# Changing a nanobody against MutT4, step by step

The target is the bacterial putative mutator protein MutT4.

Target sequence: MTRPPTIKKRISSGGVIFRISENNIEVVLVAVRGRSWCIPKGIIEKGEDPPAAALREVREETGLAGEILDKIGWISYWFFLKEEMVRIHKTVHFYLLKYIDGKTDDHDDEVDEAKWFTIDEAIKKLSYKSEREIMQKAKAMIEKKLNPES

Starting nanobody, numbered sequentially along the chain: EVQLVESGGGVVQPGGSLRLSCAASGFTLGRINMYWYRQAAGIERELIASILISGSTDYVKSVKGRFTISRDNSENTMYLQMNSLRAEDTGLYYCAKKSRGGGPGGPGSSSDYYYWGQGTLVTVSS

The predicted pose of the binder on its target:
């Protein structure tokens, strides 16, 4: 007799960290096993507010320090933790971060790669439609900041 | 095989100090971000301190200025120096690292997967 998987909820934050390089918007993505490219993100810790978690997770996964500029949005999805036989309903709040300092060489070894892409390349590289939509919104937000209507 | 073994816990009076150790094996400690968590009875584990590969450290507000995370890469060991201990610091202290998670078929992240030590008990008698 098999039991149904346990269902758990998790709330995470992530960050689109960007810089301007030679008139291009560049952002950092991370790769995990099998070259699935993702926006850096992780679980909000007890007592931590969502923007602080985004800054922390970007630093932990990419080695980069940034500054919160704005909230981009949020996504929700399901995935399985096979090792624990758990279905996770995960919500991720995404923030726009301006790059300040750090090098992607300083990423945690548990992340296969952390790499700068032009934002258009990043949109193409992202493995998941919902994260591509977040990145498209980030692009629009960055462009508005670079050329505000006044 | 990844193993994390905490030690150095004990009973201490308020205002006292303890130094916790986390002996790591199965990986190179200085190439992985490392964390201290604590768990008081009846509540969930709380992240209290981190040390990144760069050497940068961070702390939750309740311990900042009192606790210091450090590591000795030659001994593959991480430490938590705890000063000015308070009754609310009583709990089981764990060292942790994240593992490769969020496999290629899913949008999970490394923070969905942890390795933990057995914990070392700190009791601040008041």
């Amino acid at each position: 007799m098999t039991r149904p998987p346990t269902i758990k909820k998790r709330i995470s934050s992530g960050g689109v960290i960007f810089r301007i390089s030679e008139n291009n918007i560049e952002v950092v993505l991370v790769a995990v096993r099998g070259r699935s490219w993702c926006i850096p993100k992780g679980i909000i810790e007890k007592g931590e507010d969502p923007p602080a978690a985004a800054l922390r997770e970007v630093r932990e996964e990419t080695g980069l320090a940034g500054e919160i500029l704005d909230k981009i949005g949020w996504i929700s999805y399901w995935f399985f933790l096979k090792e624990e036989m758990v279905r996770i309903h995960k919500t991720v709040h995404f923030y726009l971060l301006k790059y300040i300092d750090g090098k992607t060489d300083d990423h945690d070894d548990e992340v296969d790669e952390a790499k700068w892409f032009t934002i258009d390349e990043a949109i193409k590289k992202l493995s998941y439609k919902s994260e591509r939509e977040i990145m498209q919104k980030a692009k629009a937000m960055i462009e508005k900041k670079l050329n505000p209507e006044s | 095989e990844v193993q994390l073994v905490e030690s150095g816990g004990g009973v201490v009076q308020p205002g006292g100090s303890l130094r916790l150790s986390c002996a790591a094996s199965g990986f190179t400690l200085g190439r992985i971000n490392m964390y201290w968590y604590r768990q008081a009875a009846g509540i969930e584990r709380e992240l209290i301190a981190s040390i990144l590969i760069s050497g940068s450290t961070d702390y939750v507000k309740s311990v900042k200025g009192r606790f210091t995370i450090s590591r000795d890469n030659s001994e593959n060991t991480m430490y938590l120096q705890m000063n000015s201990l308070r009754a609310e610091d009583t709990g089981l202290y764990y060292c942790a690292k994240k593992s490769r998670g969020g496999g290629p078929g899913g949008p999970g992240s490394s923070s969905d997967y942890y390795y933990w030590g057995q914990g070392t008990l700190v009791t601040v008698s008041s």

Nothing here is measured: all structures and outcomes are computed predictions.

## Step 1: Y114P

With Y114P, the binder likely ranks alongside the starting design. Tyr114 in CDR3 hydrogen bonds to target Glu45, whereas proline makes no steady contact. That bond appears dispensable, perhaps because the binder's framework Tyr37 also holds Glu45. The change is not kept.

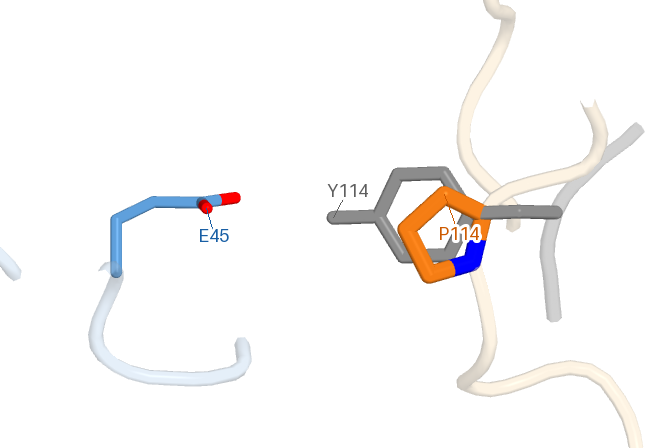
Y114P beside target Glu45, with the old side chain gray, the new one orange and target residues blue. The close-ups each come from a single predicted structure, whose polar contacts are dashed; the text counts only contacts that most of the models share.

## Step 2: S99M/P107T

Given S99M/P107T, both in CDR3, the variant is expected to equal the starting design in binding. Met99 only grazes target Glu110, as serine does. Thr107 keeps proline's packing against target Tyr77 and Tyr128 and adds a hydrogen bond to Tyr77, without evident benefit. Neither change is kept.

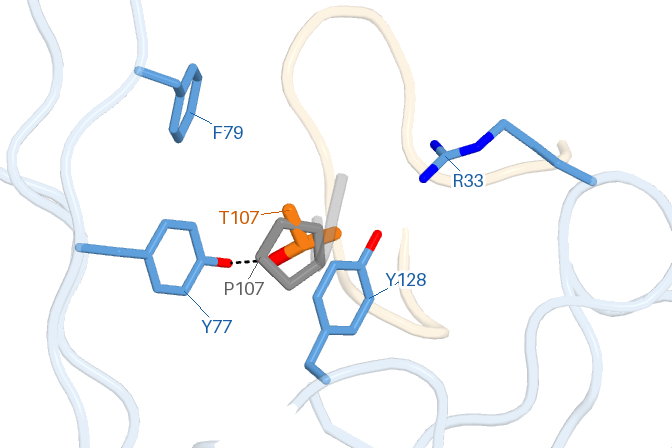
P107T with target Arg33, Tyr77, Phe79 and Tyr128.

## Step 3: S109G/D112Q

The S109G/D112Q variant is predicted to gain affinity, and becomes the best design so far. In CDR3, Ser109 gives up its hydrogen bond to target Lys90, and Asp112 its salt bridges to Arg10 and Lys90 and its packing against Phe79. Gln112 instead hydrogen bonds to target Glu110 and the Ile43 backbone.

The pose shifts, and binder Lys97 loses its salt bridge to target Glu110. A more flexible, less acidic loop may settle better here, but neither change can be credited alone.

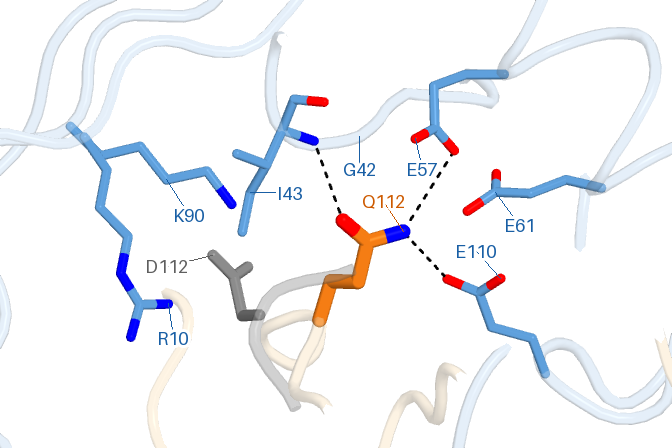
D112Q among target residues including Arg10, Ile43, Lys90 and Glu110.

## Step 4: G103A

G103A leaves predicted affinity as it is. Gly103 in CDR3 only brushes target Arg33, and alanine finds no steady partner, so the added methyl seems to have nothing to do. Glycine stays.

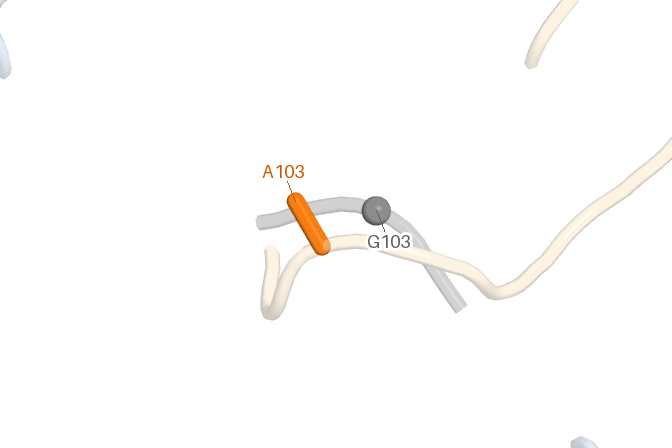
G103A, with no target residue near enough to draw.

## Step 5: S99W/G108S

With S99W/G108S, the binder likely ranks level with the best design so far. Both CDR3 positions make only glancing contact before and after. Binder Arg100 gains a salt bridge to target Glu110, while the loop loses backbone hydrogen bonds to target Tyr77 and Tyr128. These effects may cancel, and the pair is dropped.

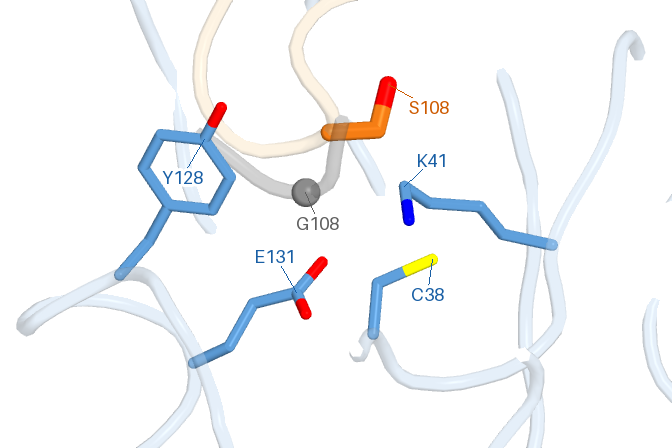
G108S with target Cys38, Lys41, Tyr128 and Glu131.

## Step 6: S110Y

Given S110Y, the variant is expected to surpass the best design so far in binding, and is carried forward. Ser110 in CDR3 hardly reaches target Val32. Tyrosine lies against Val32, Cys38 and Lys41, and hydrogen bonds to target Glu61 and the Lys41 backbone.

This site plausibly suits a ring that covers nonpolar surface while offering a hydroxyl to polar partners. CDR1 also gains contacts with target Asp108 and Asp109.

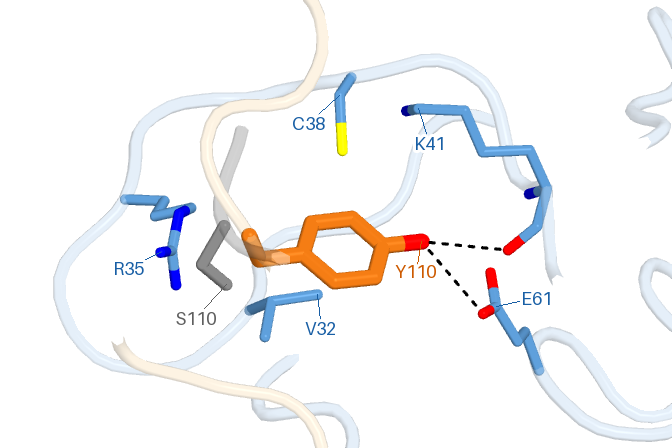
S110Y with target Val32, Arg35, Cys38, Lys41 and Glu61.

## Step 7: Y110K

The Y110K variant is predicted to lose affinity. Lysine keeps none of the tyrosine's steady contacts, and binder Arg100 loses salt bridges to target Glu57 and Glu60. Length and positive charge apparently cannot replace the ring, even with target Glu61 nearby. Tyrosine stays.

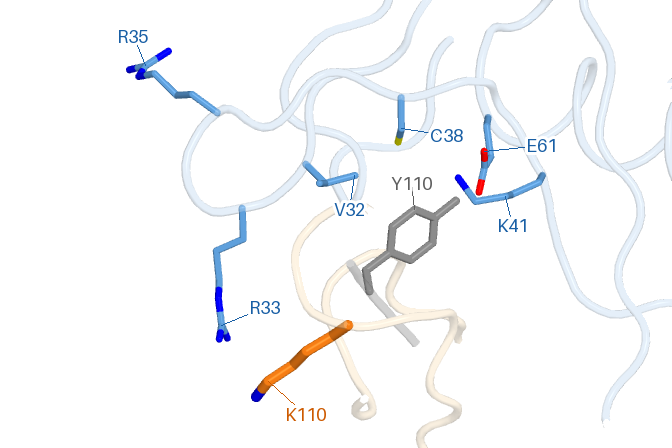
Y110K near target residues including Val32, Cys38, Lys41 and Glu61.

## Step 8: P107G/S111E

P107G/S111E improves predicted affinity, and both CDR3 changes are kept. Gly107 largely surrenders proline's packing against target Tyr77 and Tyr128. Where Ser111 has no steady contact, Glu111 forms salt bridges with target Arg10 and Lys90, hydrogen bonds to Tyr77, and rests against Phe79 and Lys90.

This returns an acid to the basic patch vacated in step 3. That is a plausible source of the gain, though the glutamate is not tested alone. Binder Tyr110 also extends its packing to target Val30 and Glu61.

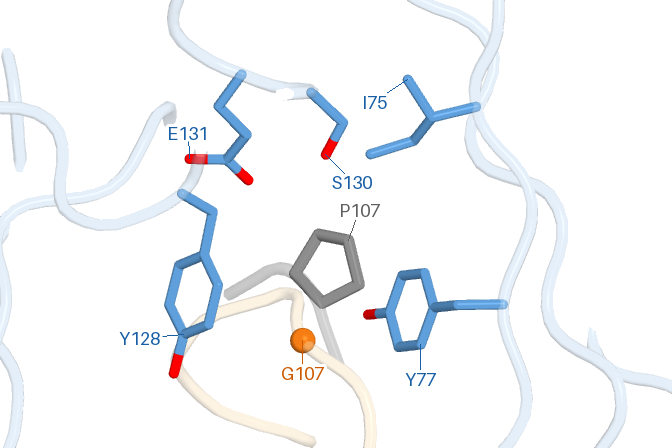
P107G with target Ile75, Tyr77, Tyr128, Ser130 and Glu131.

## Step 9: I53V

With I53V, the binder likely ranks alongside the best design so far. Ile53 in CDR2 touches target Asp106, His107 and Asp108, while the shorter valine reaches only Asp108. The extra reach seems to matter little, and the change is not adopted here.

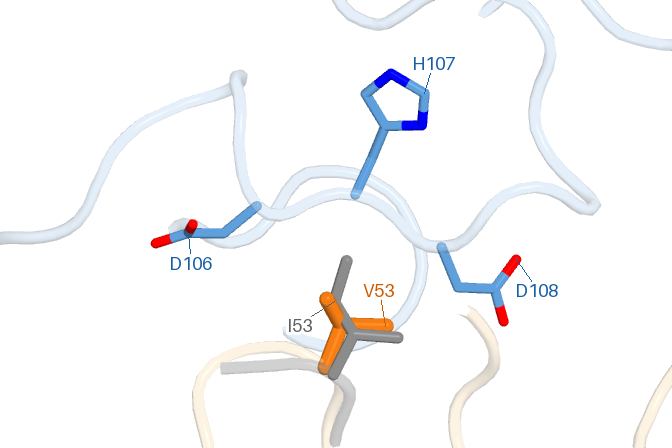
I53V beside target Asp106, His107 and Asp108.

## Step 10: I32Y/N33K

Given I32Y/N33K, the variant is expected to fall far short of the best design so far in binding. In CDR1, Ile32 sits against target Asp109 and Glu110, and tyrosine keeps only Asp109. Asn33 hydrogen bonds to target Asp108 and the Glu60 backbone. Lysine loses these side-chain bonds, though it touches Glu60 and keeps the backbone bond to Asp108.

Binder Lys97 also loses its salt bridge to target Glu110. Fit may matter more than charge on this acidic surface, and the pair is dropped.

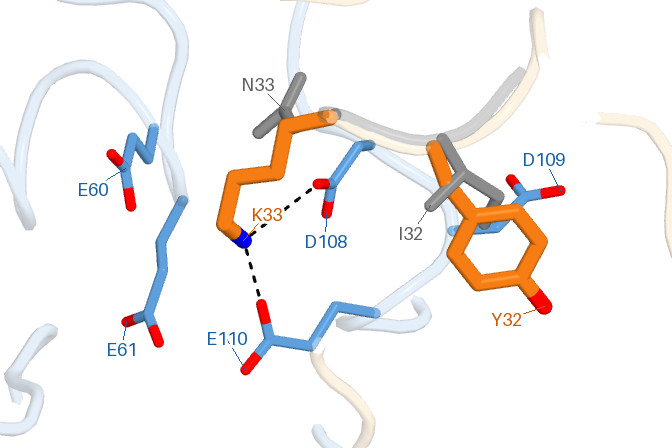
I32Y/N33K with target Glu60, Glu61, Asp108, Asp109 and Glu110.

## Step 11: T57Q

The T57Q variant is predicted to keep the same affinity. Thr57 in CDR2 skims target Arg59, and glutamine has no steady contact. Binder Asp58 gains a salt bridge to Arg59 while Ile53 loses touch with target His107, possibly an even trade. Threonine stays.

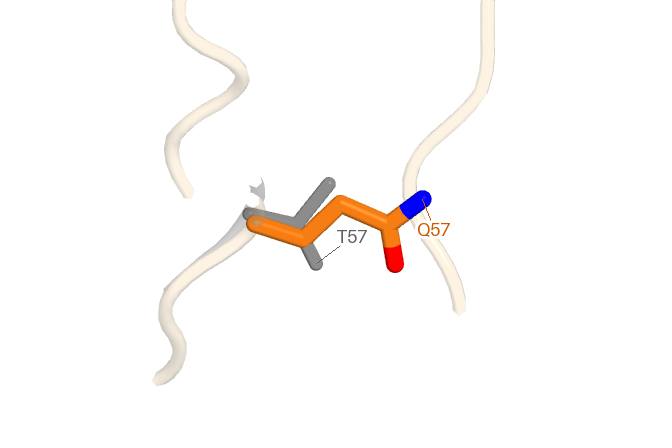
T57Q, with no target residue close enough to show.

## Step 12: P104L

P104L leaves modelled affinity unchanged. Pro104 in CDR3 leans on target Phe79, whereas leucine makes no lasting contact, which suggests that this packing is not essential. Proline stays.

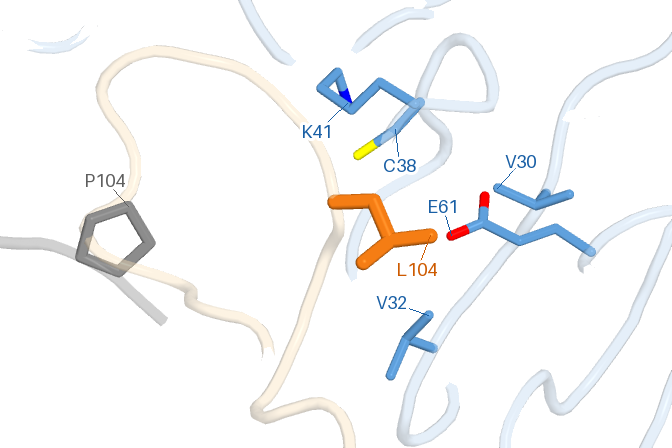
P104L, with the old binder laid onto the new pose and target Val30, Val32, Cys38, Lys41 and Glu61 drawn.

## Step 13: I32R/N33Y

With I32R/N33Y, the binder likely ranks far below the best design so far. Arg32 adds salt bridges to target Asp109 and Glu110. Tyr33 trades asparagine's side-chain hydrogen bonds for one to the backbone of target Arg59, and binder Arg31, Ile43 and Ile53 all lose packing contacts.

As in step 10, larger side chains may disturb a close CDR1 fit, though neither step separates the two positions. The pair is dropped.

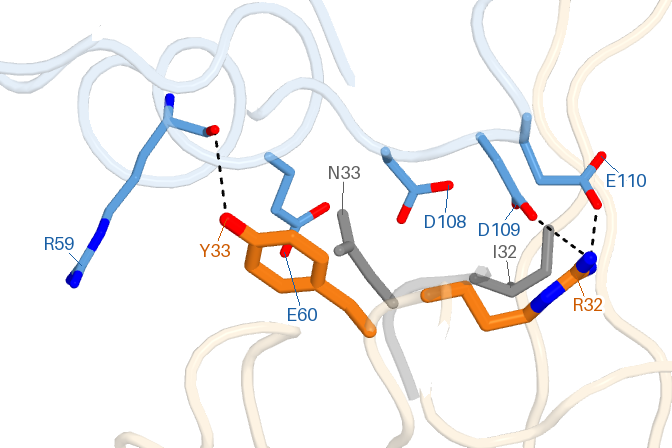
I32R/N33Y with target Arg59, Glu60, Asp108, Asp109 and Glu110.

## Step 14: T57D/G106F

Given T57D/G106F, the variant is expected to match the best design so far in binding. Asp57 in CDR2 loses threonine's faint contact with target Arg59. Phe106 in CDR3 meets target Phe79, where glycine has no steady partner, but the added aromatic contact brings no net gain. Neither change is kept.

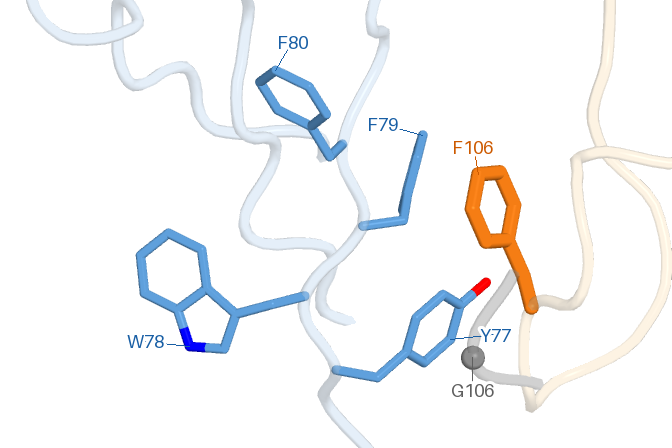
G106F with target Tyr77, Trp78, Phe79 and Phe80.

## Step 15: K98R/Y110R

The K98R/Y110R variant is predicted to lose a great deal of affinity. In CDR3, Arg98 retains lysine's salt bridges to target Glu57 and Glu60, but not Glu45. Arg110 pairs with target Glu61, yet packs less widely than tyrosine, loses the bond to the backbone of target Lys41 and puts a positive charge beside that lysine.

This agrees with step 7 in suggesting that binder position 110 disfavors basic residues, although K98R may share the blame. Both are dropped.

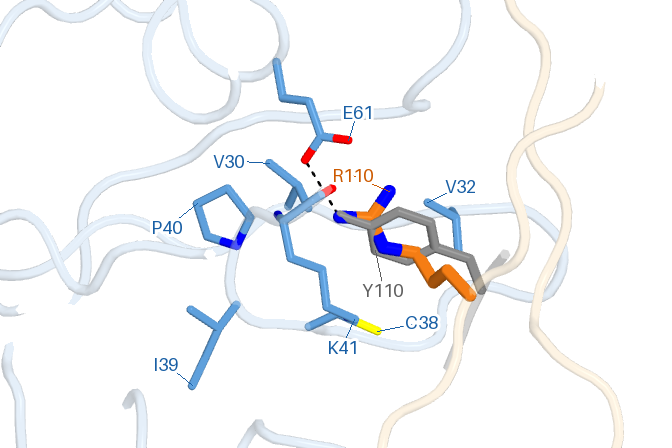
Y110R among target residues including Val30, Val32, Cys38, Lys41 and Glu61.

## Step 16: I53V/R100Y

I53V/R100Y improves predicted affinity, and both changes are kept. In CDR3, Arg100 forms salt bridges with target Glu57 and Glu61, whereas tyrosine nestles against target Val32, Glu61, Glu110 and Val111. Binder Gln112 gains a hydrogen bond to Glu61, and Val53 in CDR2 keeps only target Asp106.

Since I53V alone is neutral on the same background in step 9, Tyr100 probably drives the gain, perhaps because broad packing is worth more here than the salt bridges.

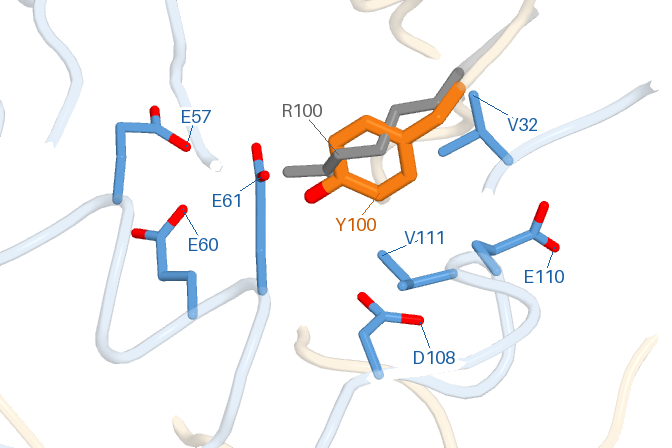
R100Y among target residues including Val32, Glu57, Glu61, Glu110 and Val111.

## The resulting design and what the target wants

The best design overall comes from step 16. It carries I53V/R100Y/P107G/S109G/S110Y/S111E/D112Q and is predicted to bind far better than the start, with a confidently modelled interface.

Final sequence: EVQLVESGGGVVQPGGSLRLSCAASGFTLGRINMYWYRQAAGIERELIASILVSGSTDYVKSVKGRFTISRDNSENTMYLQMNSLRAEDTGLYYCAKKSYGGGPGGGGGYEQYYYWGQGTLVTVSS

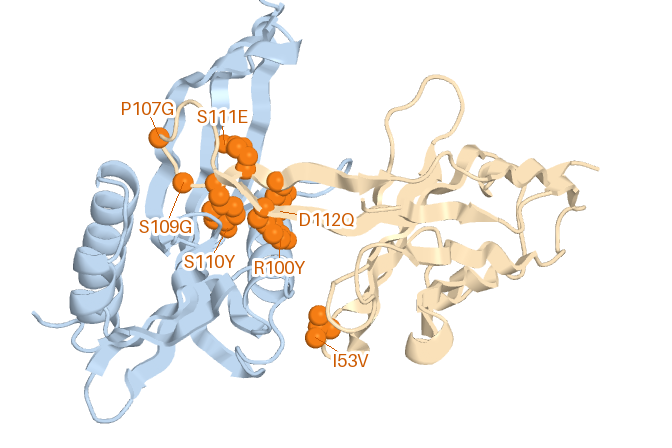
The final complex, with the target pale blue, the binder pale orange and side chains that differ from the start as orange spheres.

The predictions favor tyrosines at binder positions 100 and 110, covering the target surface around Val32 and Glu61. They also favor an acid at 111 facing target Arg10 and Lys90, and a neutral hydrogen-bonding glutamine at 112, each tested only together with a nearby glycine. In CDR1 they favor keeping the compact Ile32 and Asn33 against the target's acidic Asp108 to Glu110 loop, while binder Lys97 and Lys98 supply salt bridges to target glutamates.

Binder positions 53, 57, 99, 103, 104, 106, 108 and 114 tolerate the changes tried, with no evident gain of their own. The predictions argue against enlarging positions 32 and 33 together, and against a basic residue at 110: acidic as much of this site is, added positive charge does not appear to make up for lost fit.